Student: The target is a DUF192 domain-containing protein from Paracoccus: MKLRAATVFLALLAYNPSLALAATCHPDRALFQGRGAPVEVSVEIADSGKERARGLMFRRDLPPGQGMLFIYESPQPISFWMRNTLIPLDMIFIDARGEVRHVHPMAQPLDETEIPGAAPGDPEPERLMVLEVPGGDAARLGIRPGMVLSHPRLPQDGALAPCD

The starting design is a 75-residue minibinder: NEEEEEEIAEEFLELVEDNGLDGLSESELHFELPYFFRRYMGAEGEPLSEEEEEELTERYLEVLERFEELMRERQ

Co-folded model of the target and the binder:
């Protein structure tokens, strides 16, 4: 018993779970990692101007754990609104490295006021992706600023949690 | 009605250029163009049913797609 305790302890330190961040990616799944258990959202993709402009307009159902991932061609300042949108949504704004930079909870149906993707004073306001989920789902799933997205459409060279 | 959509999209391109909006991002343009489209279609201030709003929105999205194609062609 006495001879092997140090060896086991060292092996456990060498296999730090935070170093095992390999992410199996799929285009229809957004995987978020942070301090807790990983969070997965099933996503529809909006990656053309027309698809992004339509978004979730006129939809009356979006189940918990599902969302729409809006993907832009390059990092840019992004604002959203709720024009023609009939259900409340959480908006999760993500930079080109996959970091969640801002979460706007409970955007209200039909509200055409601008919702900026960056908090006032953010020195790095550019976003590459936005995830919309049902209103309240970001909190329920624990998706917060500082968590990191894995997805195959992120530039992998600079991603904080690249795909395998 | 593809010919009509093309004509409207060309007018949107002129509007963007004439109003010095060429420095705006896609997101910023998307906040402006729906209101111009609604005015062009004669529906500004018109109370529409949900079905009519959805129909008008689908036409707008087709025009937007043509507009974006024209913008790419002018590079």

How does it sit on the target?

Tutor: The binder's helix 2 lies against a target loop containing S79, F80, W81 and R83. Its helix 3 packs against target F58 and a short target helix, presenting glutamates to the target's K50, R54 and R60. All the structures and binding outcomes here are computer predictions, not measurements.

Student: Call the best design so far the template. Binder L61 rests against target K50, A53 and R54. What does L61D do to complex formation?

Tutor: Complex formation is predicted to be strongly disfavoured. The mutant cannot be placed reliably, so its contacts are unknown. Leucine probably covers the alanine and the hydrocarbon stems of the basic residues, where a short, charged aspartate would be costly to bury.

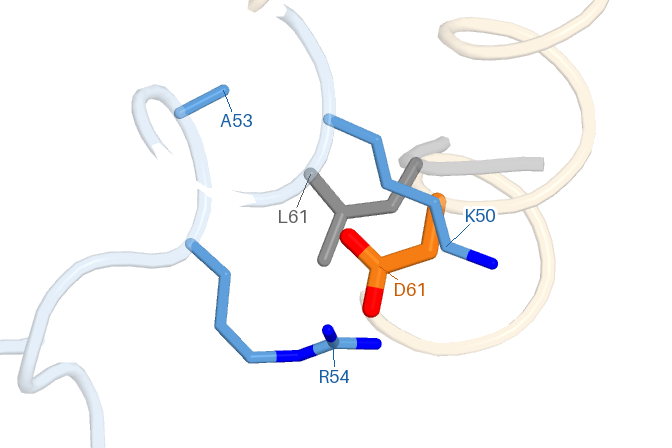
L61D overlaid on the template's pose, with the old side chain gray, the new one orange, and target K50, A53 and R54 blue. Here and below, any dashes link polar atoms that lie close in one sampled model; the text goes by what most predictions agree on, which may be fewer bonds.

Student: Binder H30 touches target G49 and A53, while Y35 lies against target W81 and hydrogen-bonds to E112. Does H30R with Y35F improve or worsen binding?

Tutor: It greatly worsens predicted binding, leaving no trustworthy arrangement. Phenylalanine lacks the hydroxyl for that hydrogen bond, and arginine brings positive charge toward a basic target helix. Either could be responsible.

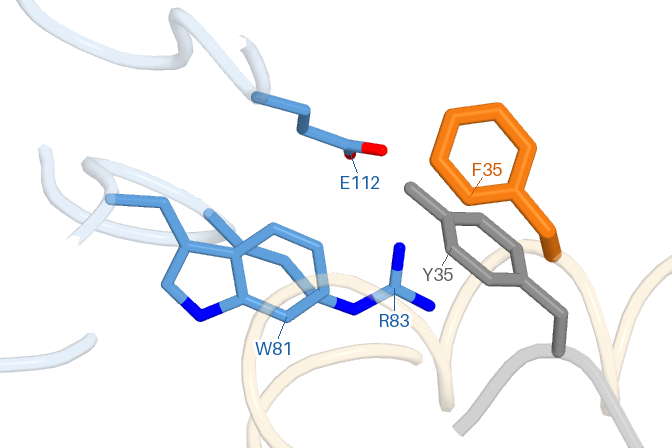
Y35F overlaid on the template's pose, with target W81, R83 and E112.

Student: Binder E58 forms a salt bridge with target R54. Does E58Y improve complementarity?

Tutor: No, predicted binding is about the same, and the template stays. The tyrosine only grazes target R54 and F58, and binder E53 loses its contact with F58. That salt bridge appears dispensable.

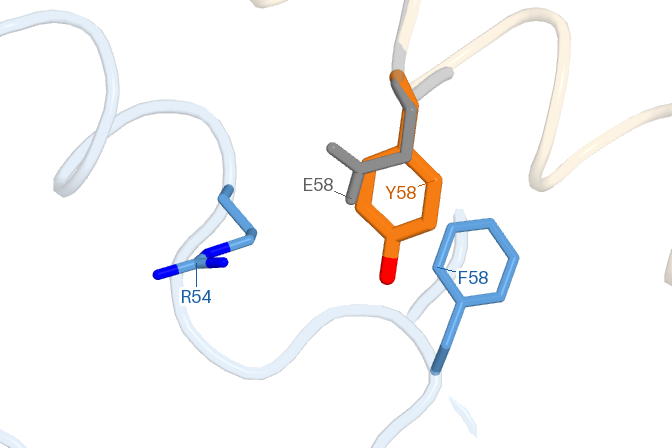
E58Y beside target R54 and F58.

Student: Binder E26 pairs with target R52 but sits near the like-charged E73, and binder E54 leans on target F58. I'm worried E26D with E54M might wreck binding. Should I be?

Tutor: No, binding is predicted to improve, and this becomes the template. D26 has no lasting target contact, while M54 keeps the packing against F58. Methionine may suit an aromatic ring better than glutamate does, or the shorter aspartate may ease repulsion from E73. This mutant cannot separate the two.

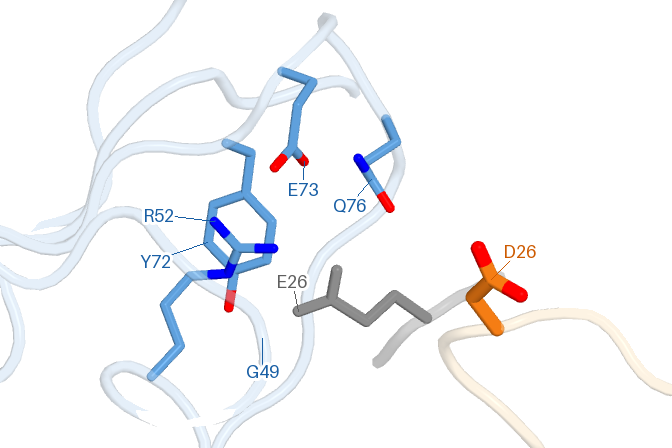
E26D with target R52, Y72, E73 and Q76.

Student: Binder P34 nestles against target W81 and R83, and binder R38 is near that same positive R83. What do you predict for P34F with R38Y?

Tutor: Complex formation is predicted to be heavily disfavoured, with no dependable bound structure. Tyrosine would remove a charge repulsion, but phenylalanine may be too bulky for the space that compact proline fills.

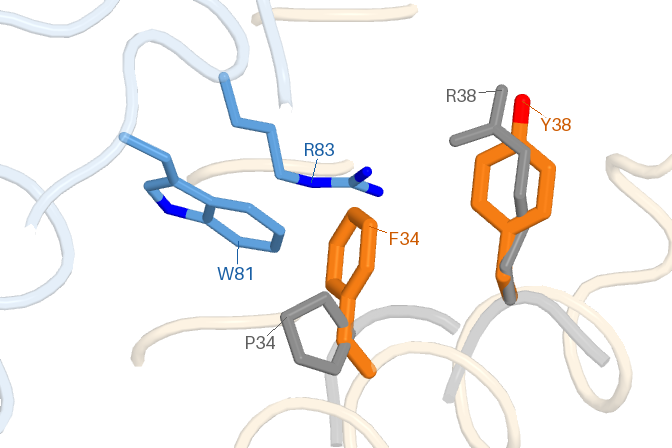
P34F and R38Y overlaid on the template's pose, with target W81 and R83.

Student: Neither binder E6, in helix 1, nor D26 holds a steady contact with the target. Can you tell me whether E6R with D26E improves or worsens binding?

Tutor: It worsens it sharply in the prediction, and the binder's placement becomes uncertain. The contacts don't explain this, especially since the starting design accommodates glutamate at 26.

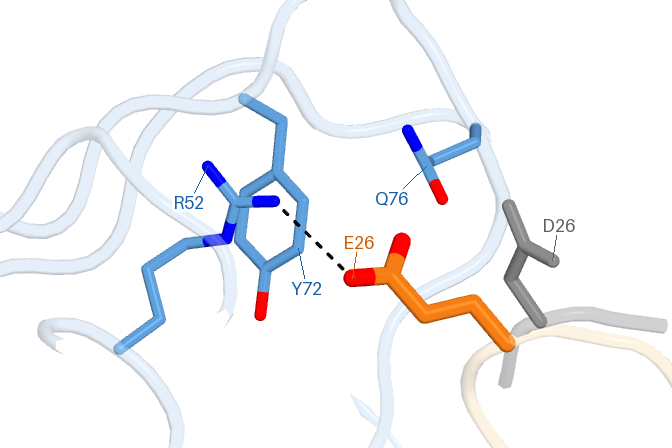
D26E with target R52, Y72 and Q76.

Student: Binder F31 sits among target S79, F80, W81 and E114. Binder E50 pairs with target R60, and E68 brushes target G49 and K50. Do F31M, E50D and E68Q together improve complementarity?

Tutor: No, computed binding is far worse, and no reliable complex emerges. A flexible methionine may replace the flat ring poorly, and aspartate may fall short of R60, but no mutation is isolated here.

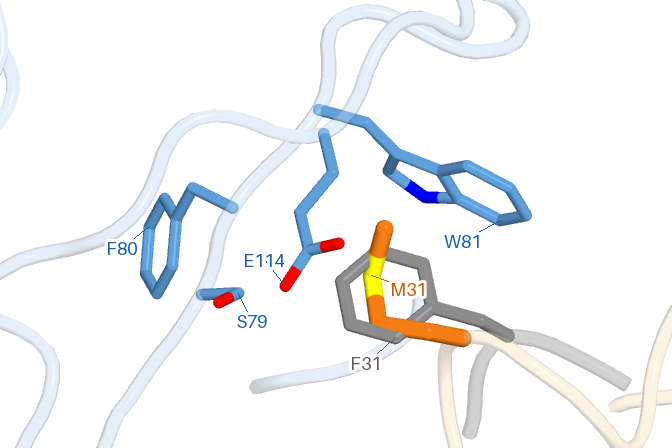
F31M with target S79, F80, W81 and E114.

Student: Should I worry about F31V alone, which changes the ring lying against target S79, F80, W81 and E114?

Tutor: Yes, binding is predicted to worsen greatly. Valine makes only glancing contact with W81 and E114. This time the loss belongs to position 31, probably because a small, branched side chain cannot span the surface that phenylalanine covers.

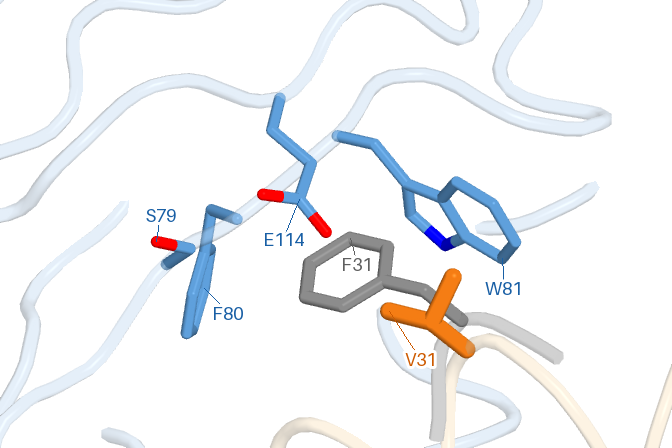
F31V with target S79, F80, W81 and E114.

Student: Binder S25, in a loop, and D26 lack stable target contacts, while R38 is near target R83. How do S25P, D26E and R38Y affect complex formation?

Tutor: It is predicted to be strongly disfavoured. P25 skims target Q76 and P77, and Y38 skims target R83 and N84. E26 pairs with target R52, touches Y72 and makes a backbone hydrogen bond to Q76, though it lies near E73. These contacts don't account for the loss, but proline might distort the approach to helix 2.

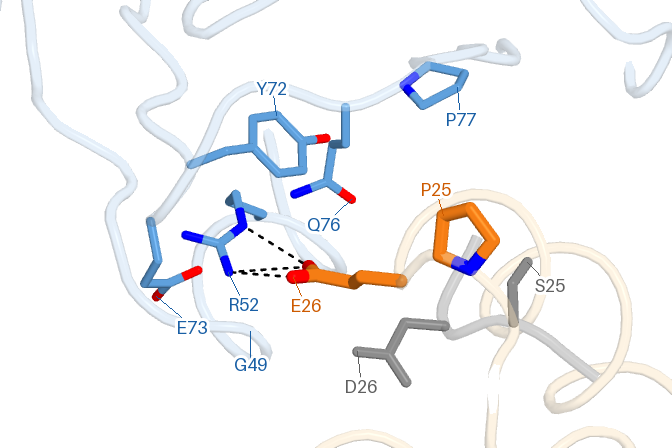
D26E and S25P with target R52, Y72, E73, Q76 and P77.

Student: Binder E6 has no regular target partner, and F31 covers the patch around target W81. Is E6R with F31I better or worse for binding?

Tutor: Worse, as modelled. R6 finds no partner either, and isoleucine hardly reaches target S79 and W81. Although two mutations are involved, this fits the valine result: being hydrophobic seems insufficient at 31.

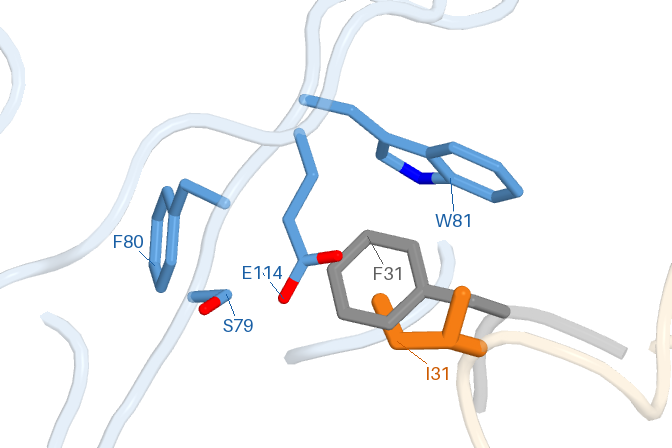
F31I with target S79, F80, W81 and E114.

Student: Binder E50 forms a salt bridge with target R60, as E62 and E65 do with target K50. Do E50A, E62K and E65D improve the fit?

Tutor: No, predicted binding worsens. A50 loses touch with the target, K62 only grazes K50, and D65 rests against K50 without a salt bridge. This basic surface probably prefers acidic partners with enough reach, though each mutation's share is unknown.

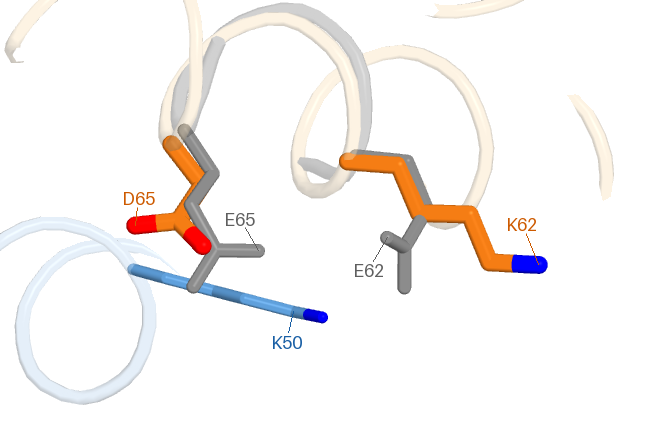
E65D and E62K beside target K50.

Student: Binder E10 and N19, in helix 1, make no lasting target contact, and E58 pairs with target R54. Might E10K, N19H and E58D wreck binding?

Tutor: No, they seem to leave predicted binding alone, so the template stays. K10 and H19 remain off the interface. D58 keeps the bridge to R54, while binder E65 loses its bridge to target K50. Position 58 again looks tolerant.

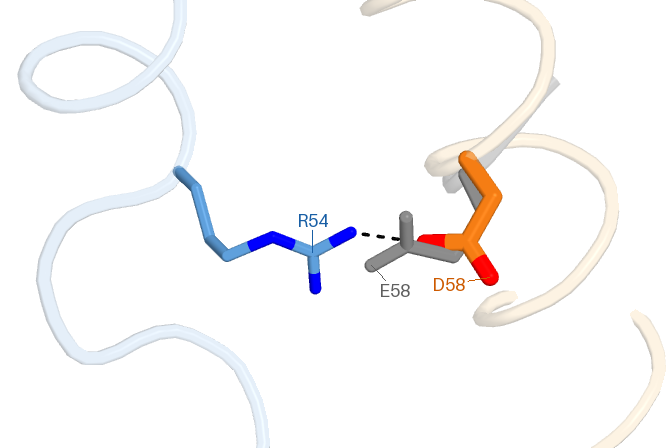
E58D beside target R54.

Student: Binder D26 and E28 have no steady partners on the target, and R38 is close to target R83. Predict the outcome of D26E, E28R and R38Y.

Tutor: Complex formation is predicted to be favoured, and all three enter the template. R28 forms a salt bridge with target E114, E26 regains target R52 while still near E73, and Y38 brushes target R83 and N84. Binder S27 also gains a hydrogen bond to the backbone of target S79, and H30 gains contact with target G49.

D26E and R38Y also appear in the much poorer S25P mutant, so the difference lies in adding R28, keeping S25, or both. The new charge pair is a plausible contributor.

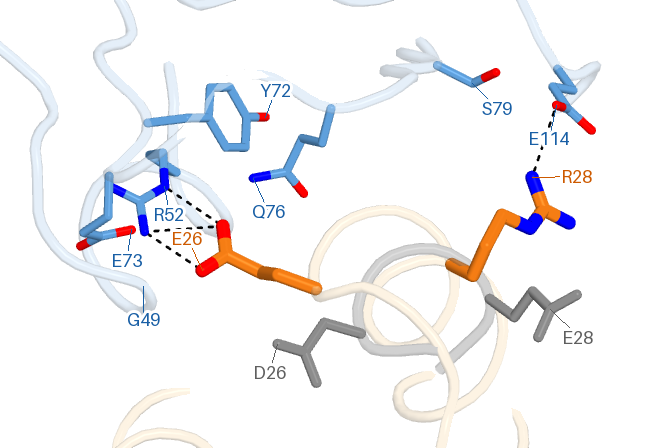
D26E and E28R with target R52, E73, S79 and E114.

Student: Binder E26 now pairs with target R52, and Y35 meets target W81 and E112. Does E26L with Y35L improve or worsen binding?

Tutor: It worsens predicted binding severely. Neither leucine holds a target contact. Binder Y38 settles against target R83, but binder S27 loses its hydrogen bond, and H30 and E65 lose their packing on target G49 and K50, respectively. Since an earlier template manages without the R52 bridge, I suspect the loss of Y35, though it is never changed alone.

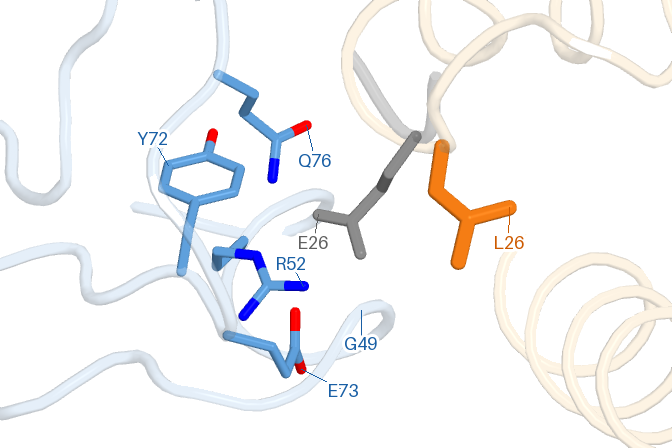
E26L with target R52, Y72, E73 and Q76.

Student: Binder L15, in helix 1, has no consistent contact with the target. Does L15F improve complementarity?

Tutor: Predicted binding does improve, and the mutation joins the template. Yet F15 also stays off the interface, so contacts don't explain the gain. The larger ring might steady the binder's own helices.

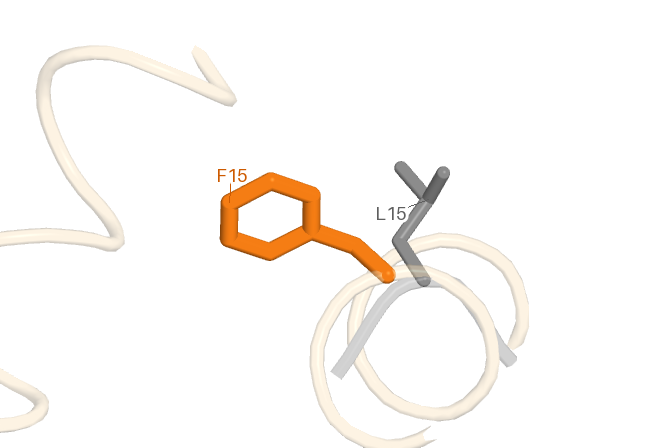
L15F in the binder, with no target residue near enough to draw.

Student: Binder S27 hydrogen-bonds to the backbone of target S79, and E68 lightly touches target G49 and K50. Should I be worried about S27Y with E68Y?

Tutor: Yes, binding is predicted to worsen. Y27 trades the hydrogen bond for packing against target P77 and I78, and Y68 lies against target G49. Meanwhile binder H30 loses G49, and binder E50 loses its contact with target F58. The bulky rings may nudge the helices out of position.

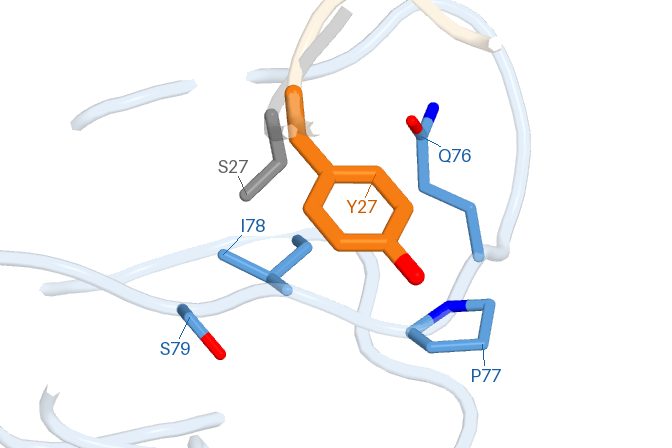
S27Y with target Q76, P77, I78 and S79.

Student: Which design comes out best overall?

Tutor: The one carrying L15F, E28R, R38Y and E54M, with position 26 back at glutamate. Its predicted binding is far better than the starting design's, and its interface is modelled with confidence. Its sequence is: NEEEEEEIAEEFLEFVEDNGLDGLSESRLHFELPYFFYRYMGAEGEPLSEEEEMELTERYLEVLERFEELMRERQ

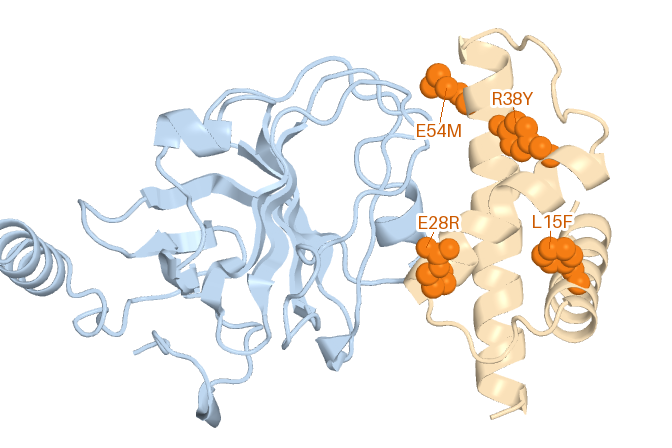
The final complex, with the target pale blue, the binder pale orange, and side chains that differ from the start as orange spheres.

Student: So what does this target want from a binder?

Tutor: The predictions most clearly favour a broad aromatic ring at binder position 31, against the target's W81 loop, and a hydrophobic leucine at 61, against its short helix. Combined mutations suggest keeping S27, H30, compact P34 and hydrogen-bonding Y35, plus glutamates at 50, 62 and 65 for target R60 and K50. Arginine at 28, facing target E114, and methionine at 54, on target F58, accompany predicted gains, while F15 helps from outside the interface. Position 58 has room for variation.

The predictions argue against smaller aliphatic residues at 31 and aspartate at 61. More tentatively, they discourage proline at 25, bulky rings at 27 or 34, and stripping negative charge from helix 3.